# Substitutions in a nanobody modelled against bacterial methylmalonyl-CoA epimerase

The starting design is a 120-residue nanobody that sits on a bacterial methylmalonyl-CoA epimerase mainly through CDR3. Nothing here was measured: the structures and binding effects are all computed.

Target: MFGRIDHIGVAVEDIDAAIELYRDGFGMELAHRETVESQGVEAVLLDVGDGHVELLAPLGPDTPVGKYLAKNGTGLHHVAYAVDDIDSALEKIAAAGIQLIDSEPRVGIRDSRVAFLHPRSTGGVLTEIVEPAGGH

Starting nanobody: DVQLVESGGGLVQAGGSLRLSCAASGFTVSTSGMYWGRQAPGKGREWVSDIDPETGKKYYASSVKGRFTISRDNAKNTLYLQMNNLKPEDTALYYCVKLEIYRIFVEQVWGQGTQVTVSS

Predicted starting complex, target first:
């Protein structure tokens, strides 16, 4: 079902400082940078082998990630698993009795297709299933 | 602003009962994904119970099934957890959580929690 860990999501306050740590300090290549203004967030993907670190930074304090940071501080936000065919994966997950937040995929960053699992099934770990766009 | 205020915790003897309340503001409990969680001292967070906002179906962790009952009062915008036959291992900080669904991610909004202590 899962081919790899596609990314871990890390909530950060300052995206440029975080890029300095991961790209310049750890030598990870910056693969993608996208601003989702409707949700007040900037997302950055940095390569780690065949997976990624996904940095999530708020565009302001009154945004979803800004509110997350105010309550929880910086740190690990979620884990994402890559699949070849998200529609098939969601059918198998549902058939196994694992609850979904999303019964249908949504559009993620870099034109991916994504769905989140209900925390009931994962011990409270926010877990994402992602079908990367072609060639990613 | 979304706010969650838990109450109803306290010290209780094993075999006793407590009813927890989660008063919500800034959103409607009857149409929102919500659950009860708990965290015992020195342990990770554990999901306890939720109710499907559309169907009203109730779910429980195996450790509490048959003893705990989740409910909601839509007029008071409040989620409840009735806890019966309490055991010392139920000692934890109990909190309610709202799932906020966004296009590219999901957020969990936590209350501050209410302490439940079960003495043997």
């Amino acid at each position: 079902m899962f081919g790899r860990i596609d990314h871990i999501g890390v909530a950060v306050e300052d995206i440029d400082a975080a890029i300095e740590l991961y790209r310049d300090g750890f030598g990870m290549e910056l693969a993608h940078r996208e601003t989702v203004e409707s949700q007040g967030v900037e997302a950055v993907l940095l390569d780690v082998g065949d997976g990624h670190v996904e940095l999530l930074a708020p565009l302001g304090p009154d945004t979803p990630v800004g509110k997350y940071l105010a309550k929880n501080g910086t740190g690990l936000h979620h884990v994402a698993y890559a699949v070849d065919d998200i529609d098939s994966a969601l059918e198998k997950i549902a058939a196994a009795g694992i609850q979904l937040i999303d019964s249908e995929p949504r559009v993620g960053i870099r034109d991916s297709r994504v769905a989140f699992l209900h925390p009931r099934s994962t011990g409270g770990v926010l877990t994402e299933i992602v079908e990367p766009a072609g060639g990613h | 602003d979304v706010q969650l205020v838990e109450s109803g915790g306290g010290l209780v003897q094993a075999g006793g009962s407590l009813r927890l309340s989660c008063a919500a503001s800034g959103f409607t409990v009857s149409t929102s994904g919500m659950y009860w969680g708990r965290q015992a001292p020195g342990k990770g967070r554990e999901w306890v119970s939720d109710i499907d906002p559309e169907t009203g179906k109730k779910y429980y962790a195996s450790s509490v099934k048959g003893r705990f009952t989740i409910s909601r009062d839509n007029a008071k915008n409040t989620l409840y957890l009735q806890m019966n036959n309490l055991k010392p291992e139920d000692t934890a900080l109990y909190y309610c959580v709202k799932l906020e669904i966004y296009r590219i991610f999901v957020e969990q909004v936590w209350g501050q929690g209410t302490q439940v202590t079960v003495s043997s």

Numbering is sequential along each chain, with no antibody scheme applied. In CDR3, Ile104 and Phe105 lie against a nonpolar target patch including Val36, Val41, Pro64 and Val65, while the loop's backbone hydrogen-bonds to target Gln39 and Arg106. At a second patch, binder Trp47, Asp50 and Tyr59 gather around target Arg120. Each variant is made from the best design so far, called the template, and compared with it.

## 1. p.Tyr102Gly and p.Phe105Leu

With p.Tyr102Gly and p.Phe105Leu in CDR3, predicted binding is stronger. Glycine gives up the ring's contacts with target Gln39 and Pro64 but keeps the backbone bond to Arg106. Leu105 trades target Val41, Pro64 and Val65 for Leu56 and His77, adding a backbone bond to Gln39. Binder Asp1 also gains a salt bridge to target Lys67. Less bulk may let the loop settle better, and this variant becomes the template.

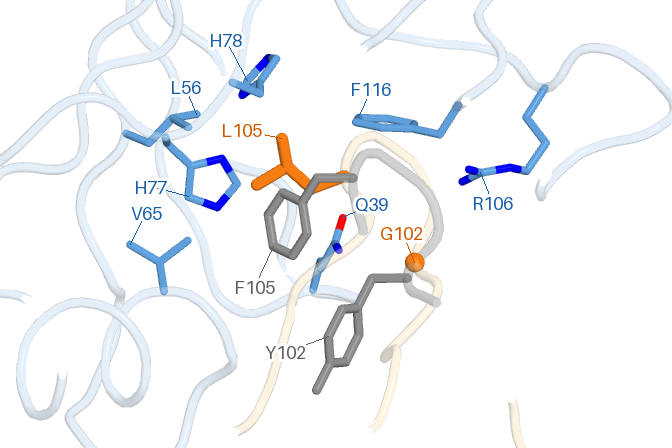
Substitutions p.Tyr102Gly and p.Phe105Leu (old side chains gray, new orange), with target Gln39, Leu56, His77 and Arg106 in blue. The close-ups each come from a single predicted structure, whose polar contacts are dashed; some don't hold up in repeat predictions, and the text doesn't count them.

## 2. p.Arg103Leu and p.Ile104Ser

The CDR3 pair p.Arg103Leu and p.Ile104Ser is strongly disfavored by the calculation. In the template, Arg103 forms a salt bridge with target Glu34 and bonds to the backbone of Val107 and Gly108, while binder Ile104 covers target Val36, Val41 and Ile109. The variant cannot be placed reliably, perhaps because polar bonding and nonpolar surface are removed together.

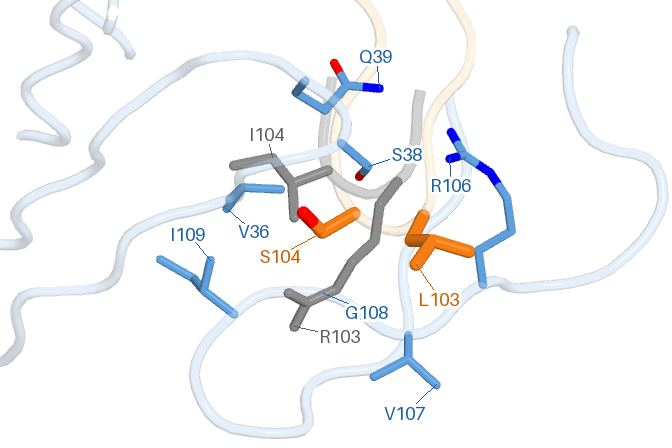
Substitutions p.Arg103Leu and p.Ile104Ser beside target Val36, Gln39 and Gly108.

## 3. p.Tyr59Gln and p.Leu105Asp

Predicted affinity falls steeply with p.Tyr59Gln in CDR2 and p.Leu105Asp in CDR3. The template's Tyr59 rests on target Arg120, and its Leu105 on target Leu56 and His77. No dependable binding mode emerges. Burying a carboxylate in place of leucine is plausibly costly, though losing the aromatic ring could matter too.

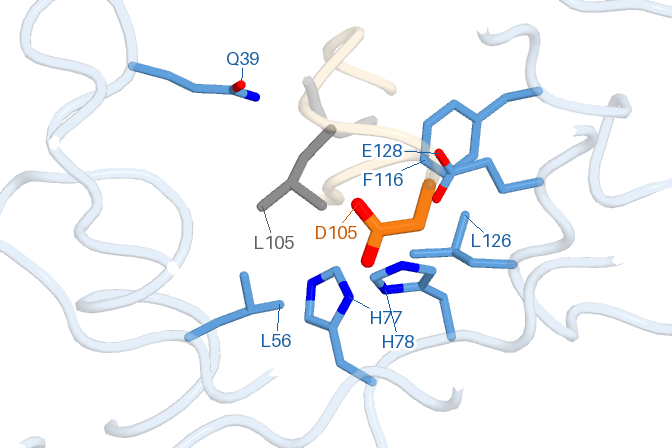
Substitution p.Leu105Asp overlaid on the template's pose, near target Leu56, His77 and Glu128.

## 4. p.Arg103Tyr

On its own, p.Arg103Tyr comes out behind in the prediction. Tyrosine has no positive charge for target Glu34, and its rigid ring probably cannot reproduce arginine's bonds to the target backbone. The variant's placement is too uncertain to show what the ring does instead.

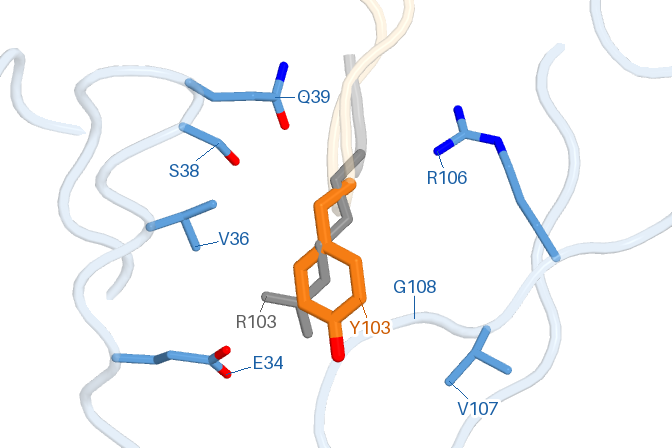
Substitution p.Arg103Tyr with target Glu34, Val107 and Gly108.

## 5. p.Tyr59Glu and p.Gln108Tyr

Combining p.Tyr59Glu with p.Gln108Tyr makes predicted binding much weaker. One removes the ring lying against target Arg120, and the other enlarges a CDR3 residue touching target Leu126. Glutamate could in principle pair with the arginine, but the model offers no trustworthy complex to support that.

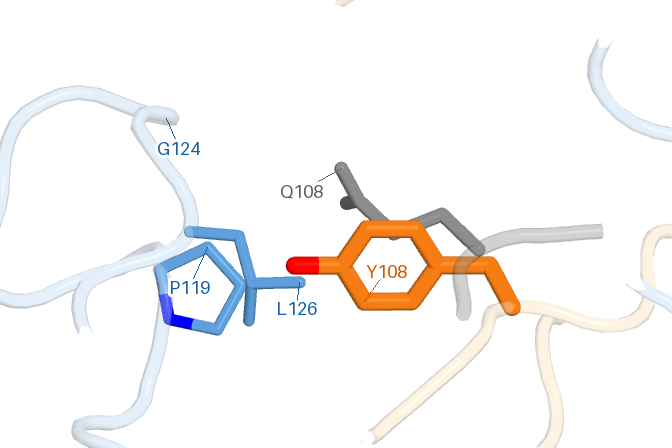
Substitution p.Gln108Tyr near target Pro119, Gly124 and Leu126.

## 6. p.Asp50Trp and p.Arg103Gln

Together, p.Asp50Trp in CDR2 and p.Arg103Gln in CDR3 are expected to hurt badly. The original residues form salt bridges with target Arg120 and Glu34, respectively, which neither neutral replacement can do. Tryptophan's bulk may add to the problem, although the binder's position is unresolved.

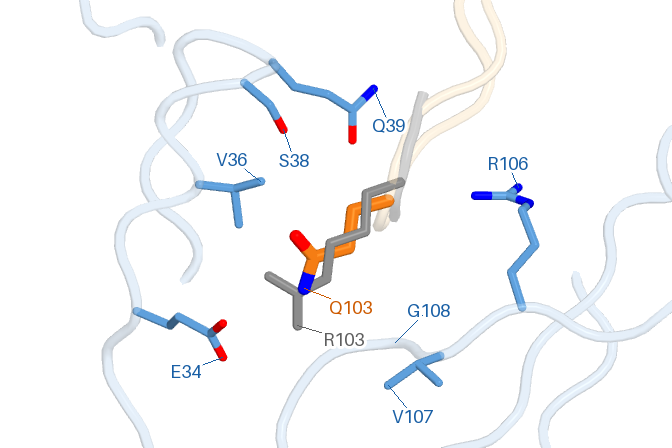
Substitution p.Arg103Gln alongside target Glu34, Val36 and Gln39.

## 7. p.Arg103Glu and p.Glu107Leu

Predicted affinity rises with p.Arg103Glu and p.Glu107Leu, both in CDR3. Glu103 loses the bridge to target Glu34 but hydrogen-bonds to Ser38 and retains the backbone bond to Gln39. Leu107 gives up a hydrogen bond to target His77, still touches that residue and Pro64, and adds Val65. Binder Gln108 also gains contacts with target Tyr68 and His77.

Leucine plausibly suits this largely nonpolar patch better than a charge, but neither substitution is tested alone. Both enter the template, so the Glu34 bridge is dispensable in this combination.

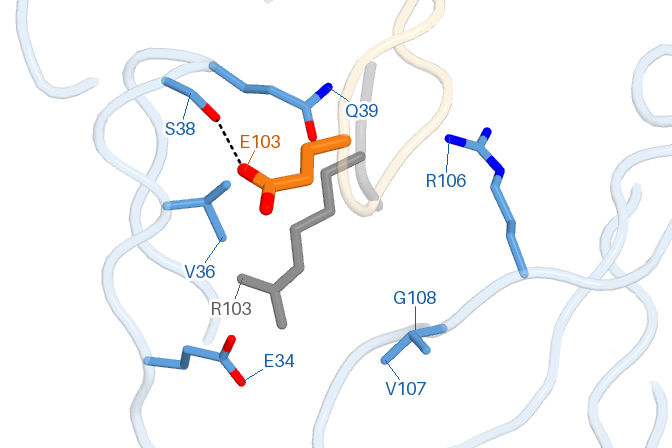
Substitution p.Arg103Glu with target Glu34, Ser38 and Gln39.

## 8. p.Ile101Glu

The calculation disfavors p.Ile101Glu in CDR3. The glutamate still touches the target's own Ile101 and gains a salt bridge with target Arg106, but it also approaches the negative target Asp102. That repulsion, plus the cost of stripping water from a charge, may outweigh the new bridge.

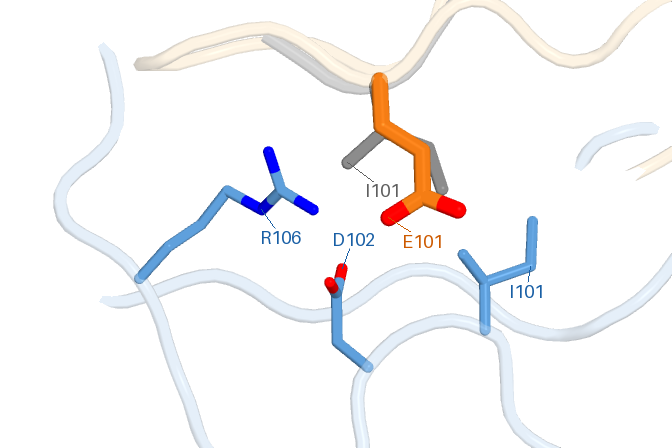
Substitution p.Ile101Glu among target Ile101, Asp102 and Arg106.

## 9. p.Ile104Leu and p.Leu105Phe

The variant carrying p.Ile104Leu and p.Leu105Phe comes out far behind in the prediction. Leu104 keeps target Val36 and Gly108 but loses Ile109 and the backbone bond to Gln39. Phe105 reaches target Val41 and Leu56 while losing its own Gln39 bond. Framework bonds to target Lys67 and Asn72 also disappear, suggesting that the nanobody shifts.

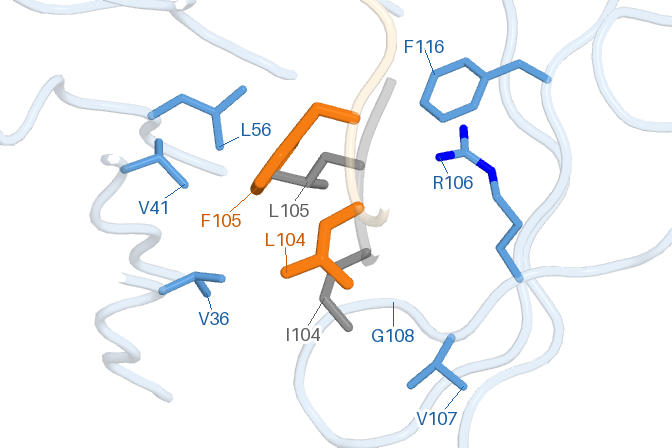
Substitutions p.Ile104Leu and p.Leu105Phe near target Val36, Val41 and Leu56.

## 10. p.Ile101Glu and p.Leu105Phe

Predicted binding is far weaker when p.Ile101Glu accompanies p.Leu105Phe. In the template, these positions supply contact with target Ile101 and a backbone bond to target Gln39. The variant has no reliable geometry, so charge repulsion combined with a displaced loop is only a guess.

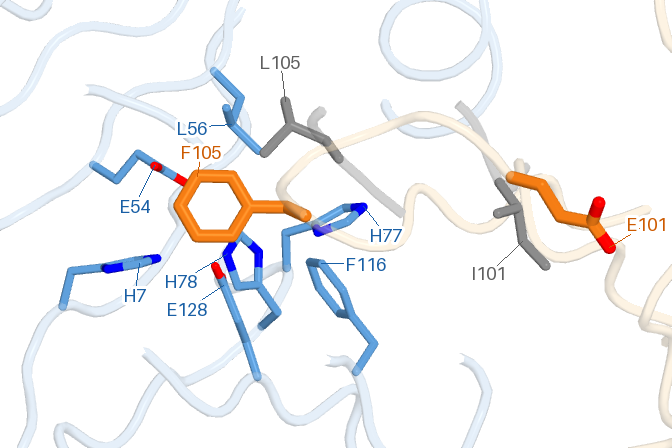
Substitutions p.Leu105Phe and p.Ile101Glu superimposed on the template's pose, with target Glu54, Leu56 and Phe116.

## 11. p.Gly33Ala and p.Leu105Phe

Pairing p.Gly33Ala in CDR1 with p.Leu105Phe is expected to hurt. Neither residue at binder position 33 touches the target consistently. Phe105 meets target Val41, Pro64 and Val65, as in the starting design, but its backbone bond to Gln39 and the framework bonds to target Lys67 and Asn72 are lost again. That recurrence casts suspicion on phenylalanine without isolating it.

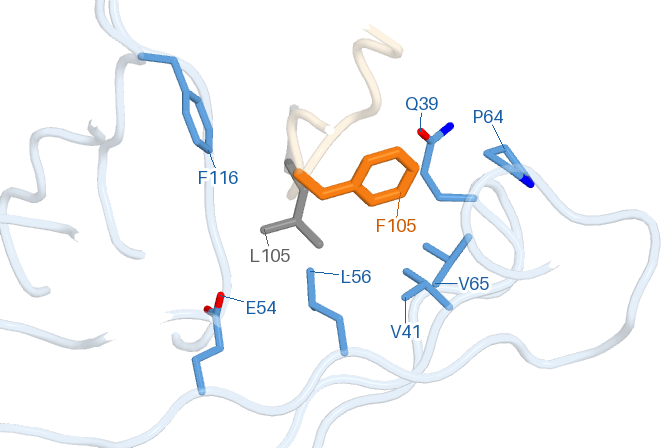
Substitution p.Leu105Phe with target Gln39, Val41, Pro64 and Val65.

## 12. p.Ile104Ala

The single substitution p.Ile104Ala is favored by the calculation. Alanine retains target Val36, Gly108 and the backbone bond to Gln39 while giving up Ile109, and binder Leu107 loses contact with target His77. These losses do not explain the gain, though a small side chain may fit the loop with less strain. Ala104 joins the template.

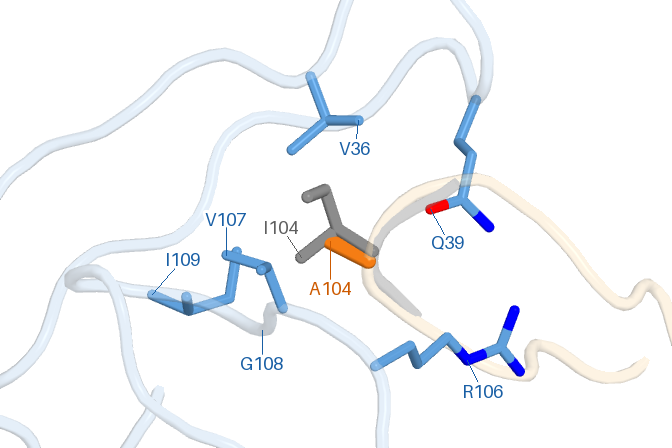
Substitution p.Ile104Ala beside target Val36, Gln39, Gly108 and Ile109.

## 13. p.Tyr35Phe and p.Gly102Ser

With p.Tyr35Phe in CDR1 and p.Gly102Ser in CDR3, predicted affinity falls sharply. Phe35 rests on target Pro119 as tyrosine does. Ser102 only grazes target Arg106, where glycine makes a backbone bond. Binder Glu103 picks up such a bond, but it and Ala104 lose theirs to target Gln39. The loop may benefit from glycine's flexibility, although the missing tyrosine hydroxyl could also contribute.

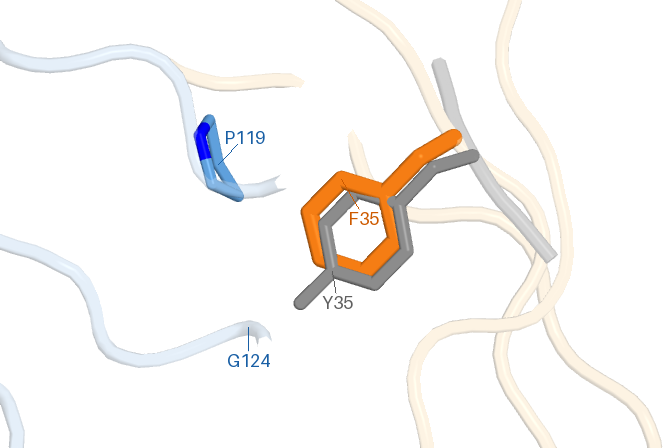
Substitution p.Tyr35Phe next to target Pro119 and Gly124.

## 14. p.Glu100Gln and p.Ile101Tyr

The prediction puts the CDR3 pair p.Glu100Gln and p.Ile101Tyr far behind. Before and after, binder position 100 touches target Pro64 and position 101 touches target Ile101. The contacts leave this result unexplained, and either the lost charge or the larger side chain could be responsible.

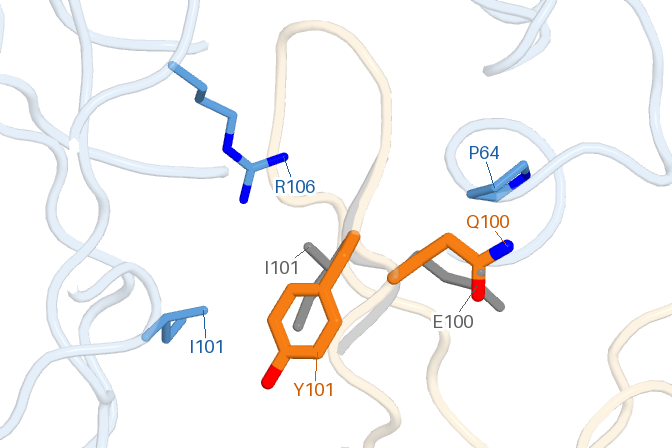
Substitutions p.Glu100Gln and p.Ile101Tyr with target Pro64, Ile101 and Arg106.

## 15. p.Tyr59Val and p.Val106Ile

The calculation heavily disfavors p.Tyr59Val with p.Val106Ile. Template Val106, in CDR3, fits against target Ile101 and Phe116, where an extra carbon may crowd it. Valine at binder position 59 offers target Arg120 much less surface than tyrosine. No convincing complex is obtained, and the two effects cannot be separated.

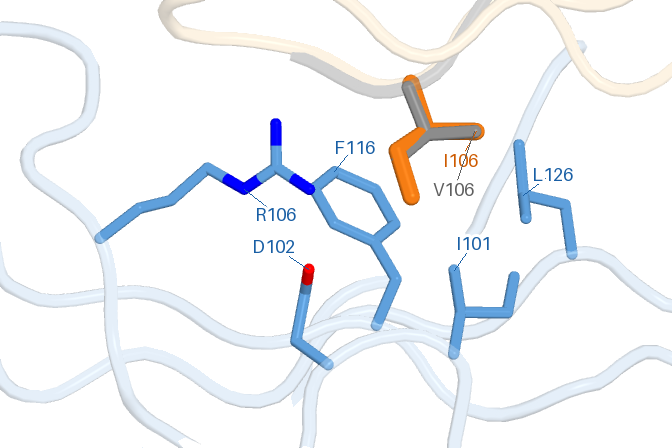
Substitution p.Val106Ile near target Ile101, Phe116 and Leu126.

## 16. p.Asp50Gly

By itself, p.Asp50Gly makes predicted binding much weaker. Glycine removes the side chain that lies against target Arg120 and pairs with its charge, and the binder's placement becomes uncertain. This suggests that the salt bridge is an anchor, though glycine might also loosen the local backbone.

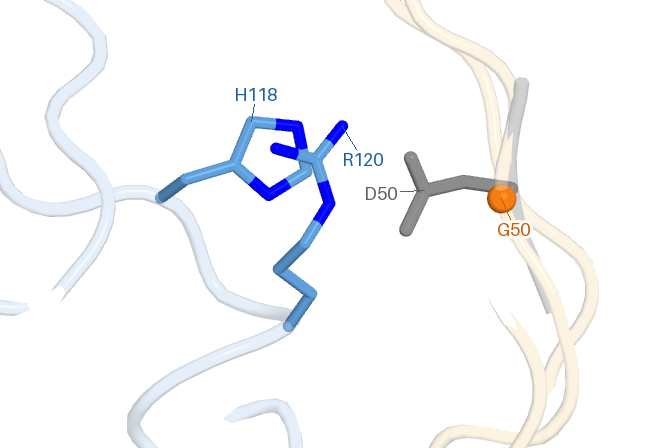
Substitution p.Asp50Gly mapped onto the template's pose, beside target His118 and Arg120.

## 17. p.Val106Phe

A large fall in predicted affinity follows p.Val106Phe. Valine sits compactly against target Ile101 and Phe116, whereas the aromatic variant has no well-defined placement. Limited room is a reasonable inference and also fits the variant containing isoleucine here.

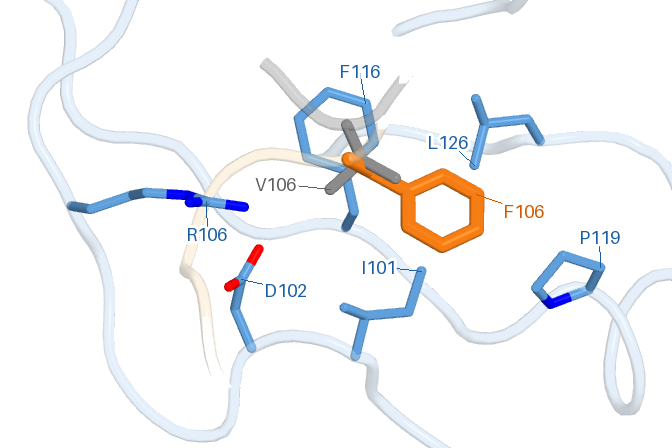
Substitution p.Val106Phe laid over the template's pose, among target Ile101, Phe116 and Leu126.

## The resulting design and what the target wants

Variant 12 is the best overall and comes out far ahead of the start in the prediction. It carries p.Tyr102Gly, p.Arg103Glu, p.Ile104Ala, p.Phe105Leu and p.Glu107Leu, and its interface is modelled with confidence.

Final nanobody: DVQLVESGGGLVQAGGSLRLSCAASGFTVSTSGMYWGRQAPGKGREWVSDIDPETGKKYYASSVKGRFTISRDNAKNTLYLQMNNLKPEDTALYYCVKLEIGEALVLQVWGQGTQVTVSS

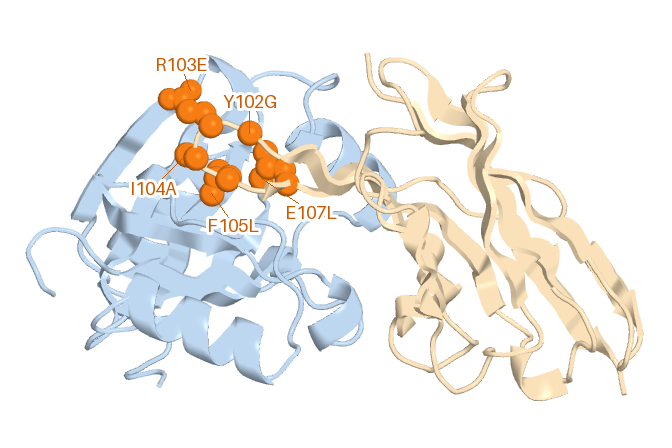
The final complex, with the target pale blue, the binder pale orange and side chains that differ from the start as orange spheres.

The predictions favor a CDR3 whose backbone can hydrogen-bond to the target, from Gly102 to target Arg106 and from positions 103–105 to target Gln39. Small residues suit 102 and 104, although only alanine at 104 shows a benefit in isolation. Glu103, bonded to target Ser38, is favored together with Leu107.

Around those bonds, the calculation prefers moderate aliphatic side chains: binder Ile101 on target Ile101, leucine at 105, Val106 against target Ile101 and Phe116, and Leu107 on target Pro64 and Val65. At the second patch, it favors keeping the negative Asp50 paired with target Arg120. Aromatic Trp47 and Tyr59 flank that pair, though the first is never varied and the second never alone.

Changes to avoid, by these predictions, are removing Asp50, placing glutamate at binder position 101 near target Asp102, and introducing tyrosine at 103 or phenylalanine at 106. Aromatic rings at 101 and 105 are also suspect, on evidence from paired substitutions. Overall, the models favor compact side chains and preserved backbone bonds over added bulk.